# Mutating an antibody Fv against an Acinetobacter transposase

Target, an Acinetobacter transposase (possibly one domain): MSKRHILKEVNAKSMCGMEIVVEQIFENTLEKNLTSAEIEQNWLPLSKIVISDKVINLDQDNTFAHPRTGKVFKVLNS

Starting Fv: VH: EVQLVQSGAEVKKPGESLKISCKGSGYKFNEPRDGWVRQMPGKGLEWMGIIDFYDSDTRYSPSFQGQVTISADKSISTAYLQWSSLKASDTAMYYCARTRGTGRSLPFWGQGTLVTVSS VL: DIQMTQSPSSLSASVGDRVTITCRASQSIDNKVNWYQQKPGKAPKLLIYAASILQSGVPSRFSGSGSGTDFTLTISSLQPEDFATYYCQQFYSLPLTFGQGTKVEVK

In silico complex, binder last:
């Protein structure tokens, strides 16, 4: 079973309403006989984002502390 | 969409000074770092150095330390590469490239500035 | 400084071929390697981040693997637009360093 990863831009929002864009790691498990469209539909988000070349794990509430400022953001779904 | 637009090609003589520019737009991230990469005719990529737009912290490859000056004007999102006295061996393509924030990976690249130095 | 050594320096391939390019770091660099594609007269394009993570918009036929000192870029089925020069680049420490490049040519 082969797993593939891609970075995708996602929005995140702080408690005070500040919005930023970060990159989230998405995973796809390649299965035989998938079309290109089906492969594209099978990207699922991991609880991992990348800021400044660091992988940061999201908490169970989909939140992280920004490494430069310490400010807490929540990754917004879709 | 992030875009980096570099100043136009230059034809110079040895001993002349030169300052080339790289203007960015479209950032959705924290302030980037701007790196400069040299590519001599028919050769590979050489990292020259990098500047952080936030605090102007500048780091050079040992091969380029003292040979060029990297600077930035964050008010116009522009980075510069400068020679006080060009040599014929400075003939090359010069790319600017920028990070996503303070990282070191270079996802964004300008179109390149060709510098030709000949007597 | 960390040296990045690519292999091979060039290769000839046909459309549809599986192409493998390797890169070796002079010391362990975890997964801190990127892969770039460059076509003649164009700026490099980032393909692979941190050994194995595709950049958005990069076709899934490209993949990367490895950690430590040995890294591989693979094109599972070469397409006409994939004839180009490929570079690895470490971002573990400054100065950043590129491999010497691998030119993929039409056979």
């Amino acid at each position: 079973m082969s797993k593939r990863h891609i970075l995708k831009e996602v929005n995140a929002k702080s408690m005070c309403g500040m919005e930023i864009v970060v990159e989230q790691i998405f995973e796809n498990t390649l299965e035989k006989n998938l079309t290109s469209a089906e492969i594209e539909q099978n990207w699922l988000p991991l609880s991992k984002i990348v800021i400044s070349d660091k992988v940061i794990n999201l908490d169970q509430d989909n939140t992280f502390a920004h490494p430069r400022t310490g400010k807490v953001f929540k990754v917004l779904n879709s | 969409e992030v875009q980096l637009v570099q100043s136009g090609a230059e034809v110079k003589k040895p001993g002349e000074s030169l300052k080339i520019s790289c203007k960015g737009s479209g950032y959705k991230f924290n302030e980037p770092r701007d790196g400069w990469v040299r590519q001599m005719p028919g050769k590979g990529l050489e990292w020259m150095g990098i500047i952080d737009f936030y605090d102007s912290d500048t780091r050079y490859s040992p091969s380029f330390q003292g040979q060029v000056t990297i600077s930035a004007d964050k008010s116009i999102s522009t980075a510069y590469l400068q020679w006080s006295s060009l040599k014929a061996s400075d003939t090359a393509m010069y790319y600017c490239a920028r990070t996503r924030g303070t990282g070191r990976s270079l996802p964004f690249w300008g179109q390149g500035t060709l510098v030709t130095v000949s007597s | 400084d960390i040296q990045m050594t690519q292999s091979p320096s060039s290769l000839s391939a046909s459309v549809g071929d599986r192409v493998t390019i390797t890169c070796r770091a002079s010391q362990s660099i975890d997964n801190k390697v990127n892969w770039y594609q460059q076509k003649p007269g164009k700026a490099p394009k980032l393909l692979i981040y941190a050994a194995s993570i595709l950049q958005s918009g990069v076709p899934s036929r490209f993949s990367g693997s490895g950690s430590g000192t040995d890294f591989t870029l693979t094109i599972s089925s070469l397409q006409p637009e994939d004839f180009a020069t490929y570079y690895c680049q470490q971002f573990y420490s400054l100065p950043l360093t590129f491999g010497q490049g691998t030119k993929v040519e039409v056979k």

The site spans strand residues, including Arg4 to Leu7, Glu9, Glu23, Val50 and Ile51, and loop residues such as Ser52, Asp53 and Arg68. Binder residues are marked HC (heavy chain) or LC (light chain) and numbered sequentially along each chain; unmarked residues are the target's. Nothing was assayed, so all structures and binding effects are model predictions.

## Step 1

What does HC T102N + LC S56V do?

Prediction: Computed binding goes down. HC Thr102 hydrogen-bonds to Ser52, while LC Ser56 only grazes Ile6 and Leu7. The variant cannot be placed reliably, leaving the cause unclear.

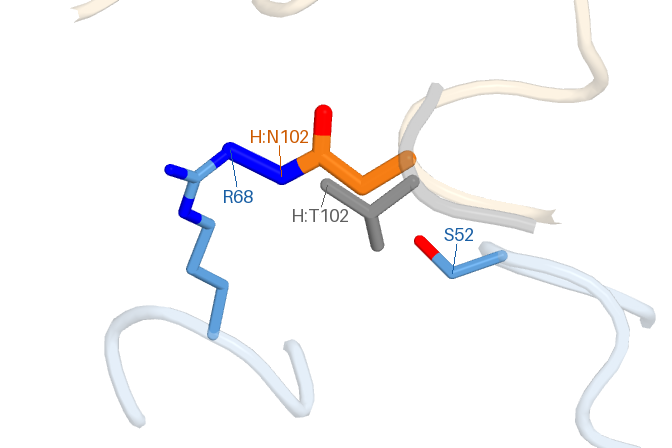
HC T102N near Ser52 and Arg68, with the old side chain gray, the new one orange and target residues blue. Here and below, any dashes link polar atoms that lie close in one sampled model; the text counts only contacts that most of the models share.

## Step 2

How does HC Y54V + LC F91T fare?

Prediction: It ranks far lower than the start, with no dependable pose. HC Tyr54 rests against Arg68 and LC Phe91 against Asp53; smaller side chains may fail to replace that aromatic packing.

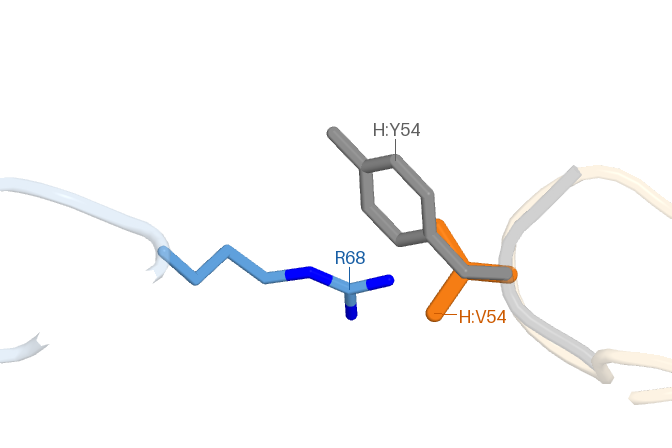
HC Y54V beside Arg68, overlaid on the earlier pose.

## Step 3

What follows from HC F29L + LC Y49W?

Prediction: The modelled interface improves greatly, making this the running best. The framework residue LC Trp49 keeps the tyrosine's packing against Leu7, Val50 and Asp53, reaches Val55 and hydrogen-bonds to Asp53. Its larger ring, with an NH donor, plausibly suits this hydrophobic patch beside an acid.

In CDR-H1, HC Leu29 trades Glu9, Val21 and Glu23 for Ile20. Meanwhile, HC Arg100 gains a salt bridge to Glu9 and LC Gln55 a hydrogen bond to Glu23. Either mutation could drive the gain.

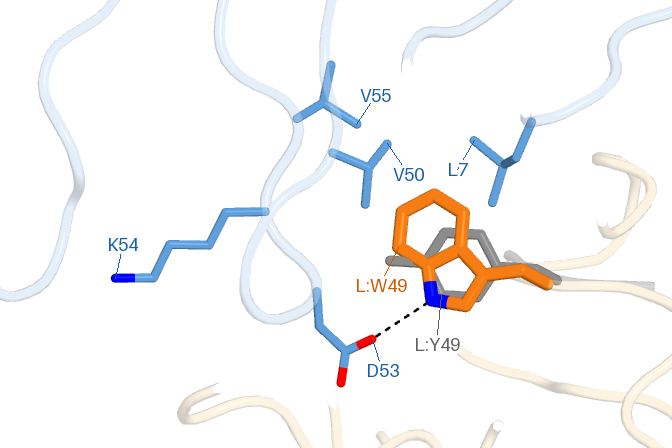
LC Y49W with Leu7, Val50, Asp53 and Val55.

## Step 4

What about HC G101L + LC L54D + LC F91N?

Prediction: The calculation strongly disfavors it. HC Leu101 reaches Ile51, LC Asp54 swaps Ile6 packing for an Arg4 salt bridge, and LC Asn91 hydrogen-bonds to Asp53 instead of packing there. These gains may not repay the lost nonpolar contact, especially as HC Leu29 also leaves Ile20.

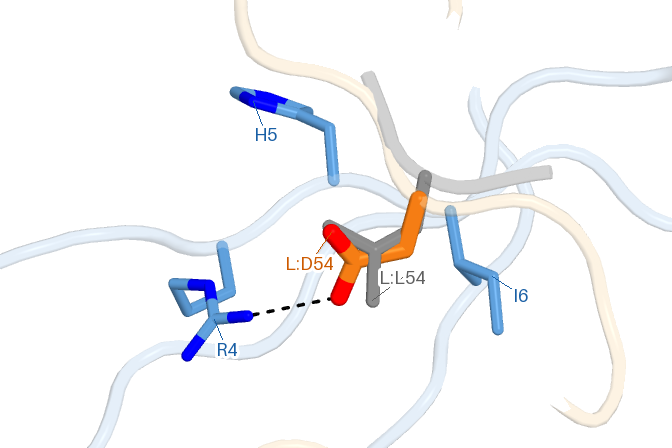
LC L54D beside Arg4, His5 and Ile6.

## Step 5

How does HC L29T + HC G103Y compare?

Prediction: Computed binding goes down sharply, and the pose is uncertain. Threonine offers Ile20 less nonpolar surface, and tyrosine may crowd CDR-H3 where glycine skims Ser52 and Asp53.

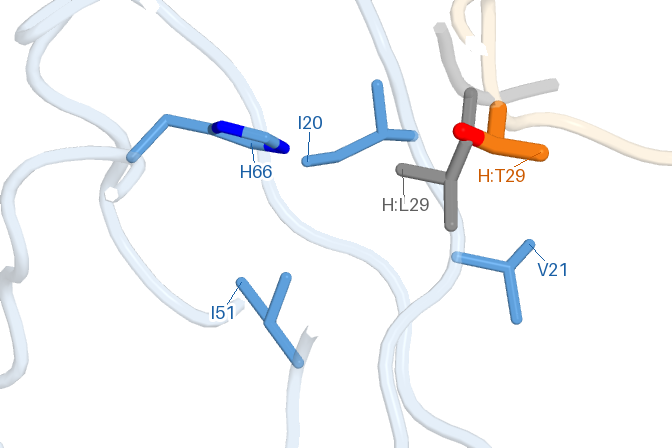
HC L29T near Ile20, Val21, Ile51 and His66.

## Step 6

What happens with HC E31D + HC G103T?

Prediction: It ranks much lower and has no reliable placement. HC Glu31 only brushes Arg68, so lost contacts explain little. A second setback involving HC Gly103 suggests the loop needs glycine's size or flexibility.

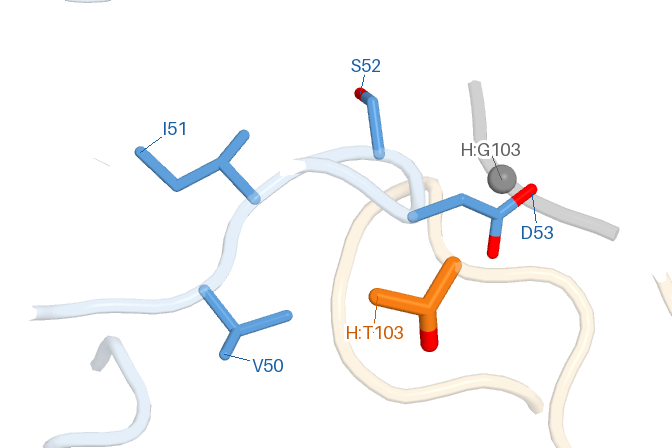
HC G103T alongside Val50 to Asp53.

## Step 7

Where does HC R104T + LC W49Y rank?

Prediction: Far lower than the running best. HC Thr104 keeps the backbone hydrogen bond to Asp53 and adds another, but LC Tyr49 loses Asp53 and Val55. Removing tryptophan seems the likelier cause, though HC Leu29 also loses Ile20.

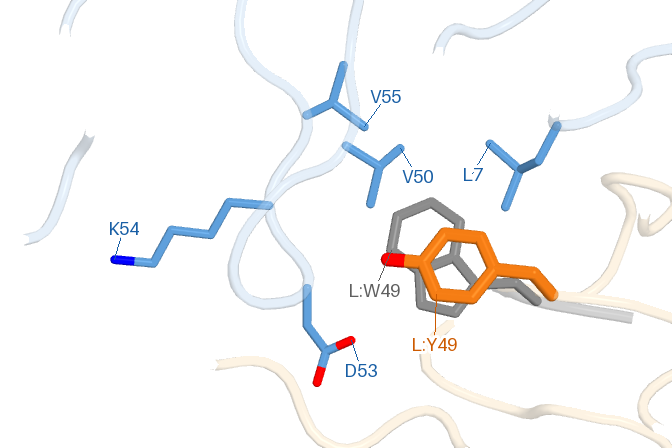
LC W49Y with Leu7, Val50, Asp53 and Val55.

## Step 8

What is the effect of HC R100Y + HC S105L?

Prediction: The predicted effect is strongly negative, with no trustworthy pose. Tyrosine cannot reproduce the salt bridges from HC Arg100 to Glu9 and Glu23, and leucine lacks the hydroxyl that HC Ser105 offers Asp53.

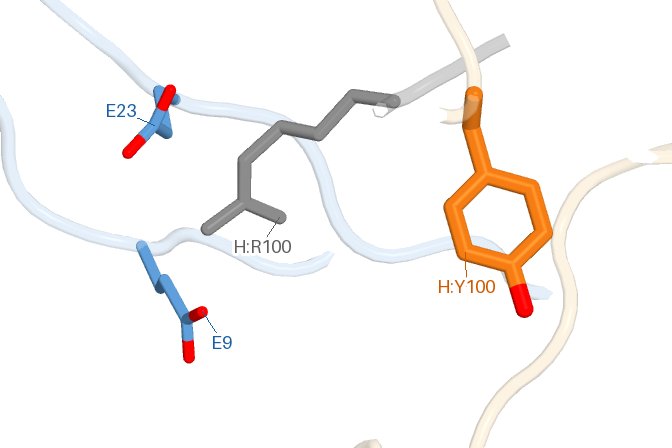
HC R100Y near Glu9 and Glu23, overlaid on the earlier pose.

## Step 9

How does HC R100S + HC G103T + HC R104Y fare?

Prediction: The modelled interface deteriorates severely, and its geometry is unresolved. Losing the charge facing Glu9 and Glu23 may matter, as may losing the glycine. HC Arg104 bonds to Asp53 through its backbone, which tyrosine could in principle do too.

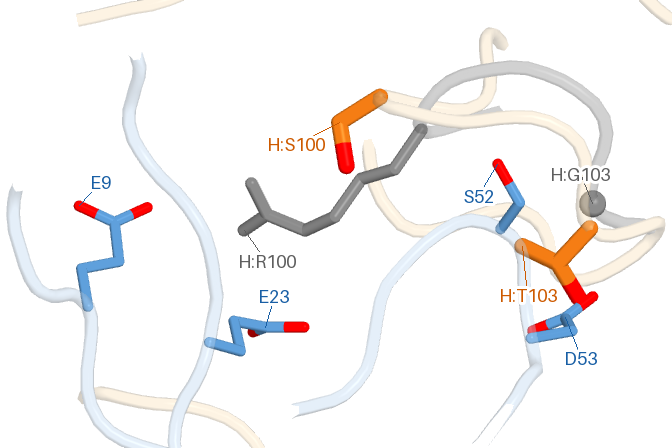
HC R100S + HC G103T on the earlier pose, with Glu9, Glu23, Ser52 and Asp53.

## Step 10

What does HC G101D + HC T102D do?

Prediction: Computed binding goes up, and both mutations carry forward. Where glycine made little contact, HC Asp101 lies against Ile51 and hydrogen-bonds to the Ser52 backbone. HC Asp102 loses a backbone bond to Ser52 but keeps a side-chain one and adds an Arg68 salt bridge. Both may help anchor CDR-H3.

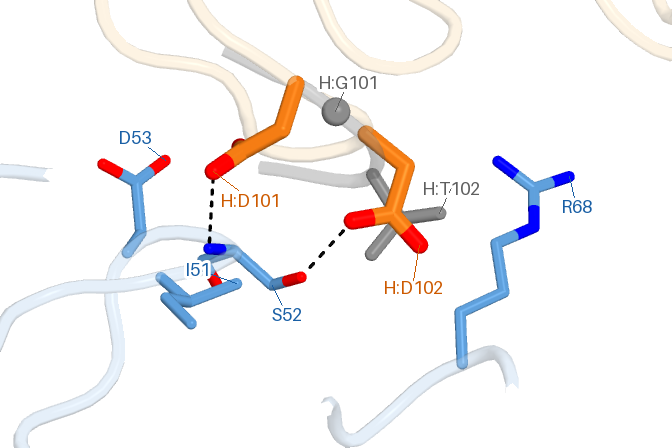
HC G101D + HC T102D with Ile51, Ser52, Asp53 and Arg68.

## Step 11

What about HC D101T + LC I53D + LC L54I?

Prediction: It is heavily disfavored by the calculation, which settles on no clear pose. LC Ile53 covers His5, Ile6 and Leu7, where a charge probably fits poorly. The other mutations may disturb the HC Asp101 bond to Ser52 and the LC Leu54 backbone pairing with His5 and Leu7.

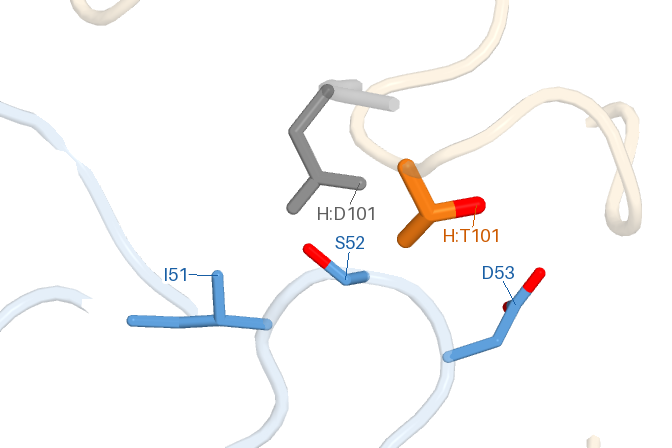
HC D101T near Ile51, Ser52 and Asp53, overlaid on the earlier pose.

## Step 12

What follows from HC S105P + LC W49Y + LC Q55K?

Prediction: Computed binding goes down steeply, with the placement left in doubt. Proline has neither serine's hydroxyl nor its backbone NH to offer Asp53, and tyrosine shrinks the ring that reaches Val55. LC Gln55 only lightly contacts Ile6, Leu7 and Glu23, so lysine's role is unclear.

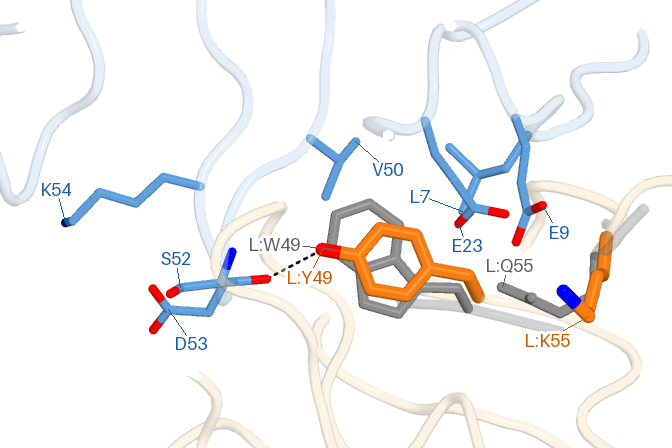
LC W49Y + LC Q55K with Leu7, Glu9, Glu23, Val50 and Asp53.

## Step 13

How does HC D102Q + HC P107K + LC L54F compare?

Prediction: It ranks higher and becomes the running best. HC Lys107 forms a salt bridge with Glu23, where proline had no stable contact. LC Phe54 keeps the backbone pairing and packs against Arg4 instead of Ile6, while the LC Pro59 backbone gains a bond to Arg4. Together these apparently outweigh the Arg68 salt bridges lost from HC positions 102 and 52.

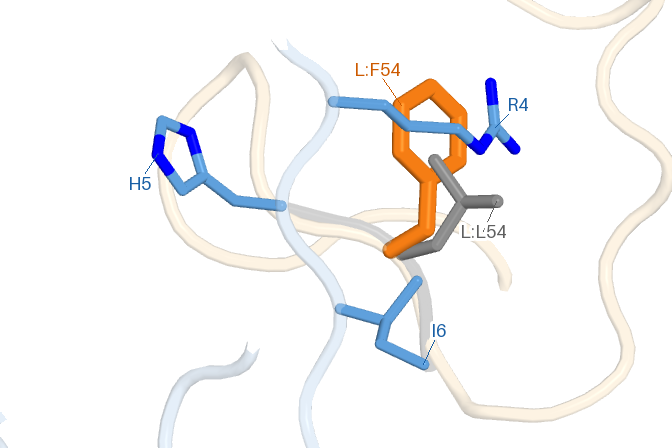
LC L54F beside Arg4, His5 and Ile6.

## Step 14

What happens with HC Y27H + HC N30L + LC I53S?

Prediction: The modelled interface deteriorates greatly. HC His27 meets Val21, and HC Leu30 exchanges a bond to the Val21 backbone for packing against Ile20 and His66. LC Ser53 retains only Leu7. That thinner coverage may contribute, along with CDR-H3 contacts lost at Ile51 and Asp53.

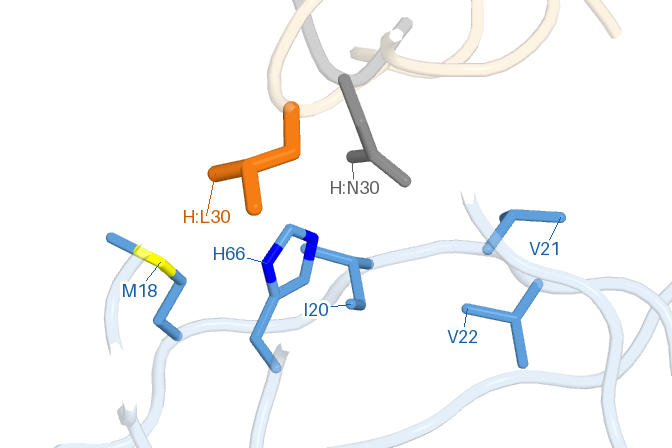
HC N30L near Ile20, Val21 and His66.

## Step 15

What is the effect of HC Y54A + HC R100K + HC Q102N?

Prediction: The predicted effect is negative. HC Lys100 still pairs with Glu9 but loses the Glu23 salt bridge and Val21 packing, suggesting that arginine's broad tip spans both acids better. HC Ala54 gives up a faint Arg68 contact, and HC Asn102 stays peripheral.

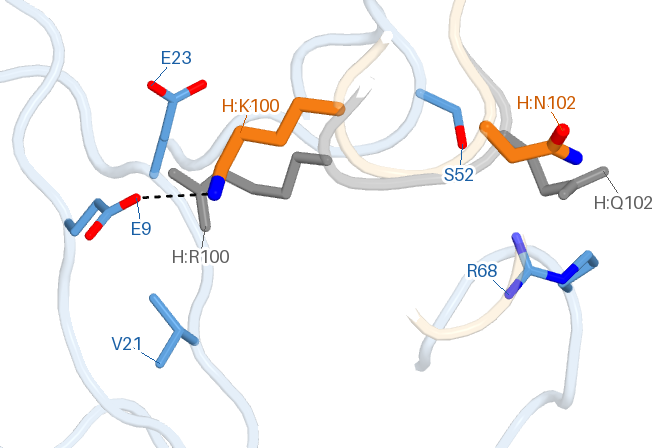
HC R100K + HC Q102N with Glu9, Val21, Glu23, Ser52 and Arg68.

## Step 16

Where does HC R104V + LC V33L rank?

Prediction: About level with the running best, which stays. HC Val104 preserves the backbone bond to Asp53, so arginine appears dispensable here. LC position 33 has no lasting target contact either way.

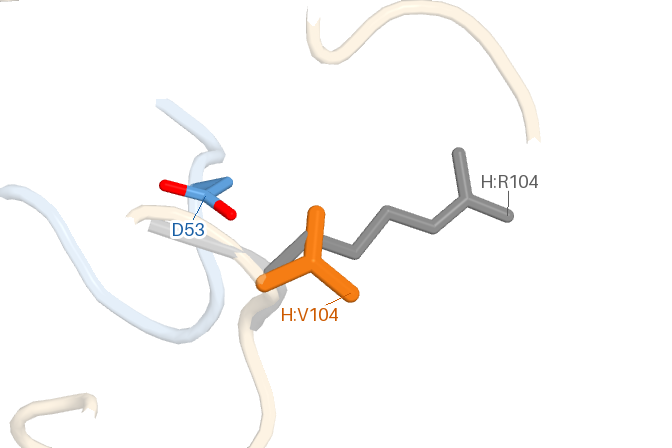
HC R104V beside Asp53.

## Which design ranks highest?

The step 13 design ranks far above the start, with a confidently modelled interface. It carries HC F29L + HC G101D + HC T102Q + HC P107K + LC Y49W + LC L54F.

Final sequence: VH: EVQLVQSGAEVKKPGESLKISCKGSGYKLNEPRDGWVRQMPGKGLEWMGIIDFYDSDTRYSPSFQGQVTISADKSISTAYLQWSSLKASDTAMYYCARTRDQGRSLKFWGQGTLVTVSS VL: DIQMTQSPSSLSASVGDRVTITCRASQSIDNKVNWYQQKPGKAPKLLIWAASIFQSGVPSRFSGSGSGTDFTLTISSLQPEDFATYYCQQFYSLPLTFGQGTKVEVK

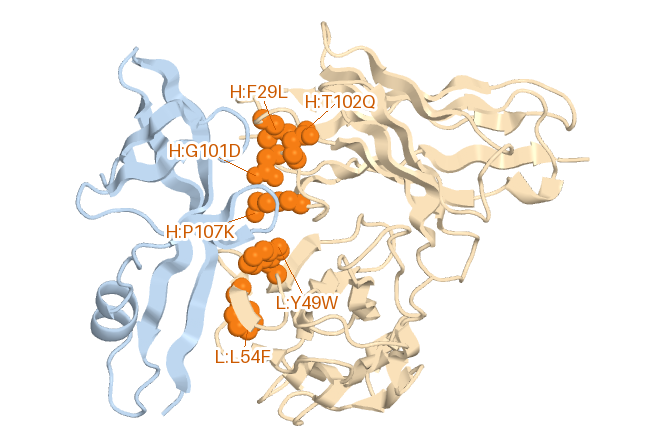
The final complex, with the target pale blue, the binder pale orange and side chains changed from the start as orange spheres.

## What does this target want from a binder?

Mutations always came in groups, so single-position preferences are inferred. In CDR-H3, the predictions favor positive charge facing Glu9 and Glu23, supplied by HC Arg100 and HC Lys107. Along Ile51 to Asp53 they favor compact hydrogen-bonding residues, HC Asp101 and HC Ser105, with glycine at HC position 103.

On the light chain they favor broad packing surfaces: LC Trp49 across Leu7, Val50, Asp53 and Val55, LC Ile53 along His5 to Leu7, and LC Phe91 against Asp53. LC Phe54 adds a ring beside Arg4 while its backbone pairs with the target strand.

The predictions argue against replacing HC Arg100, HC Gly103 or HC Ser105, and against making those light-chain residues smaller or more polar, even for a new hydrogen bond or salt bridge.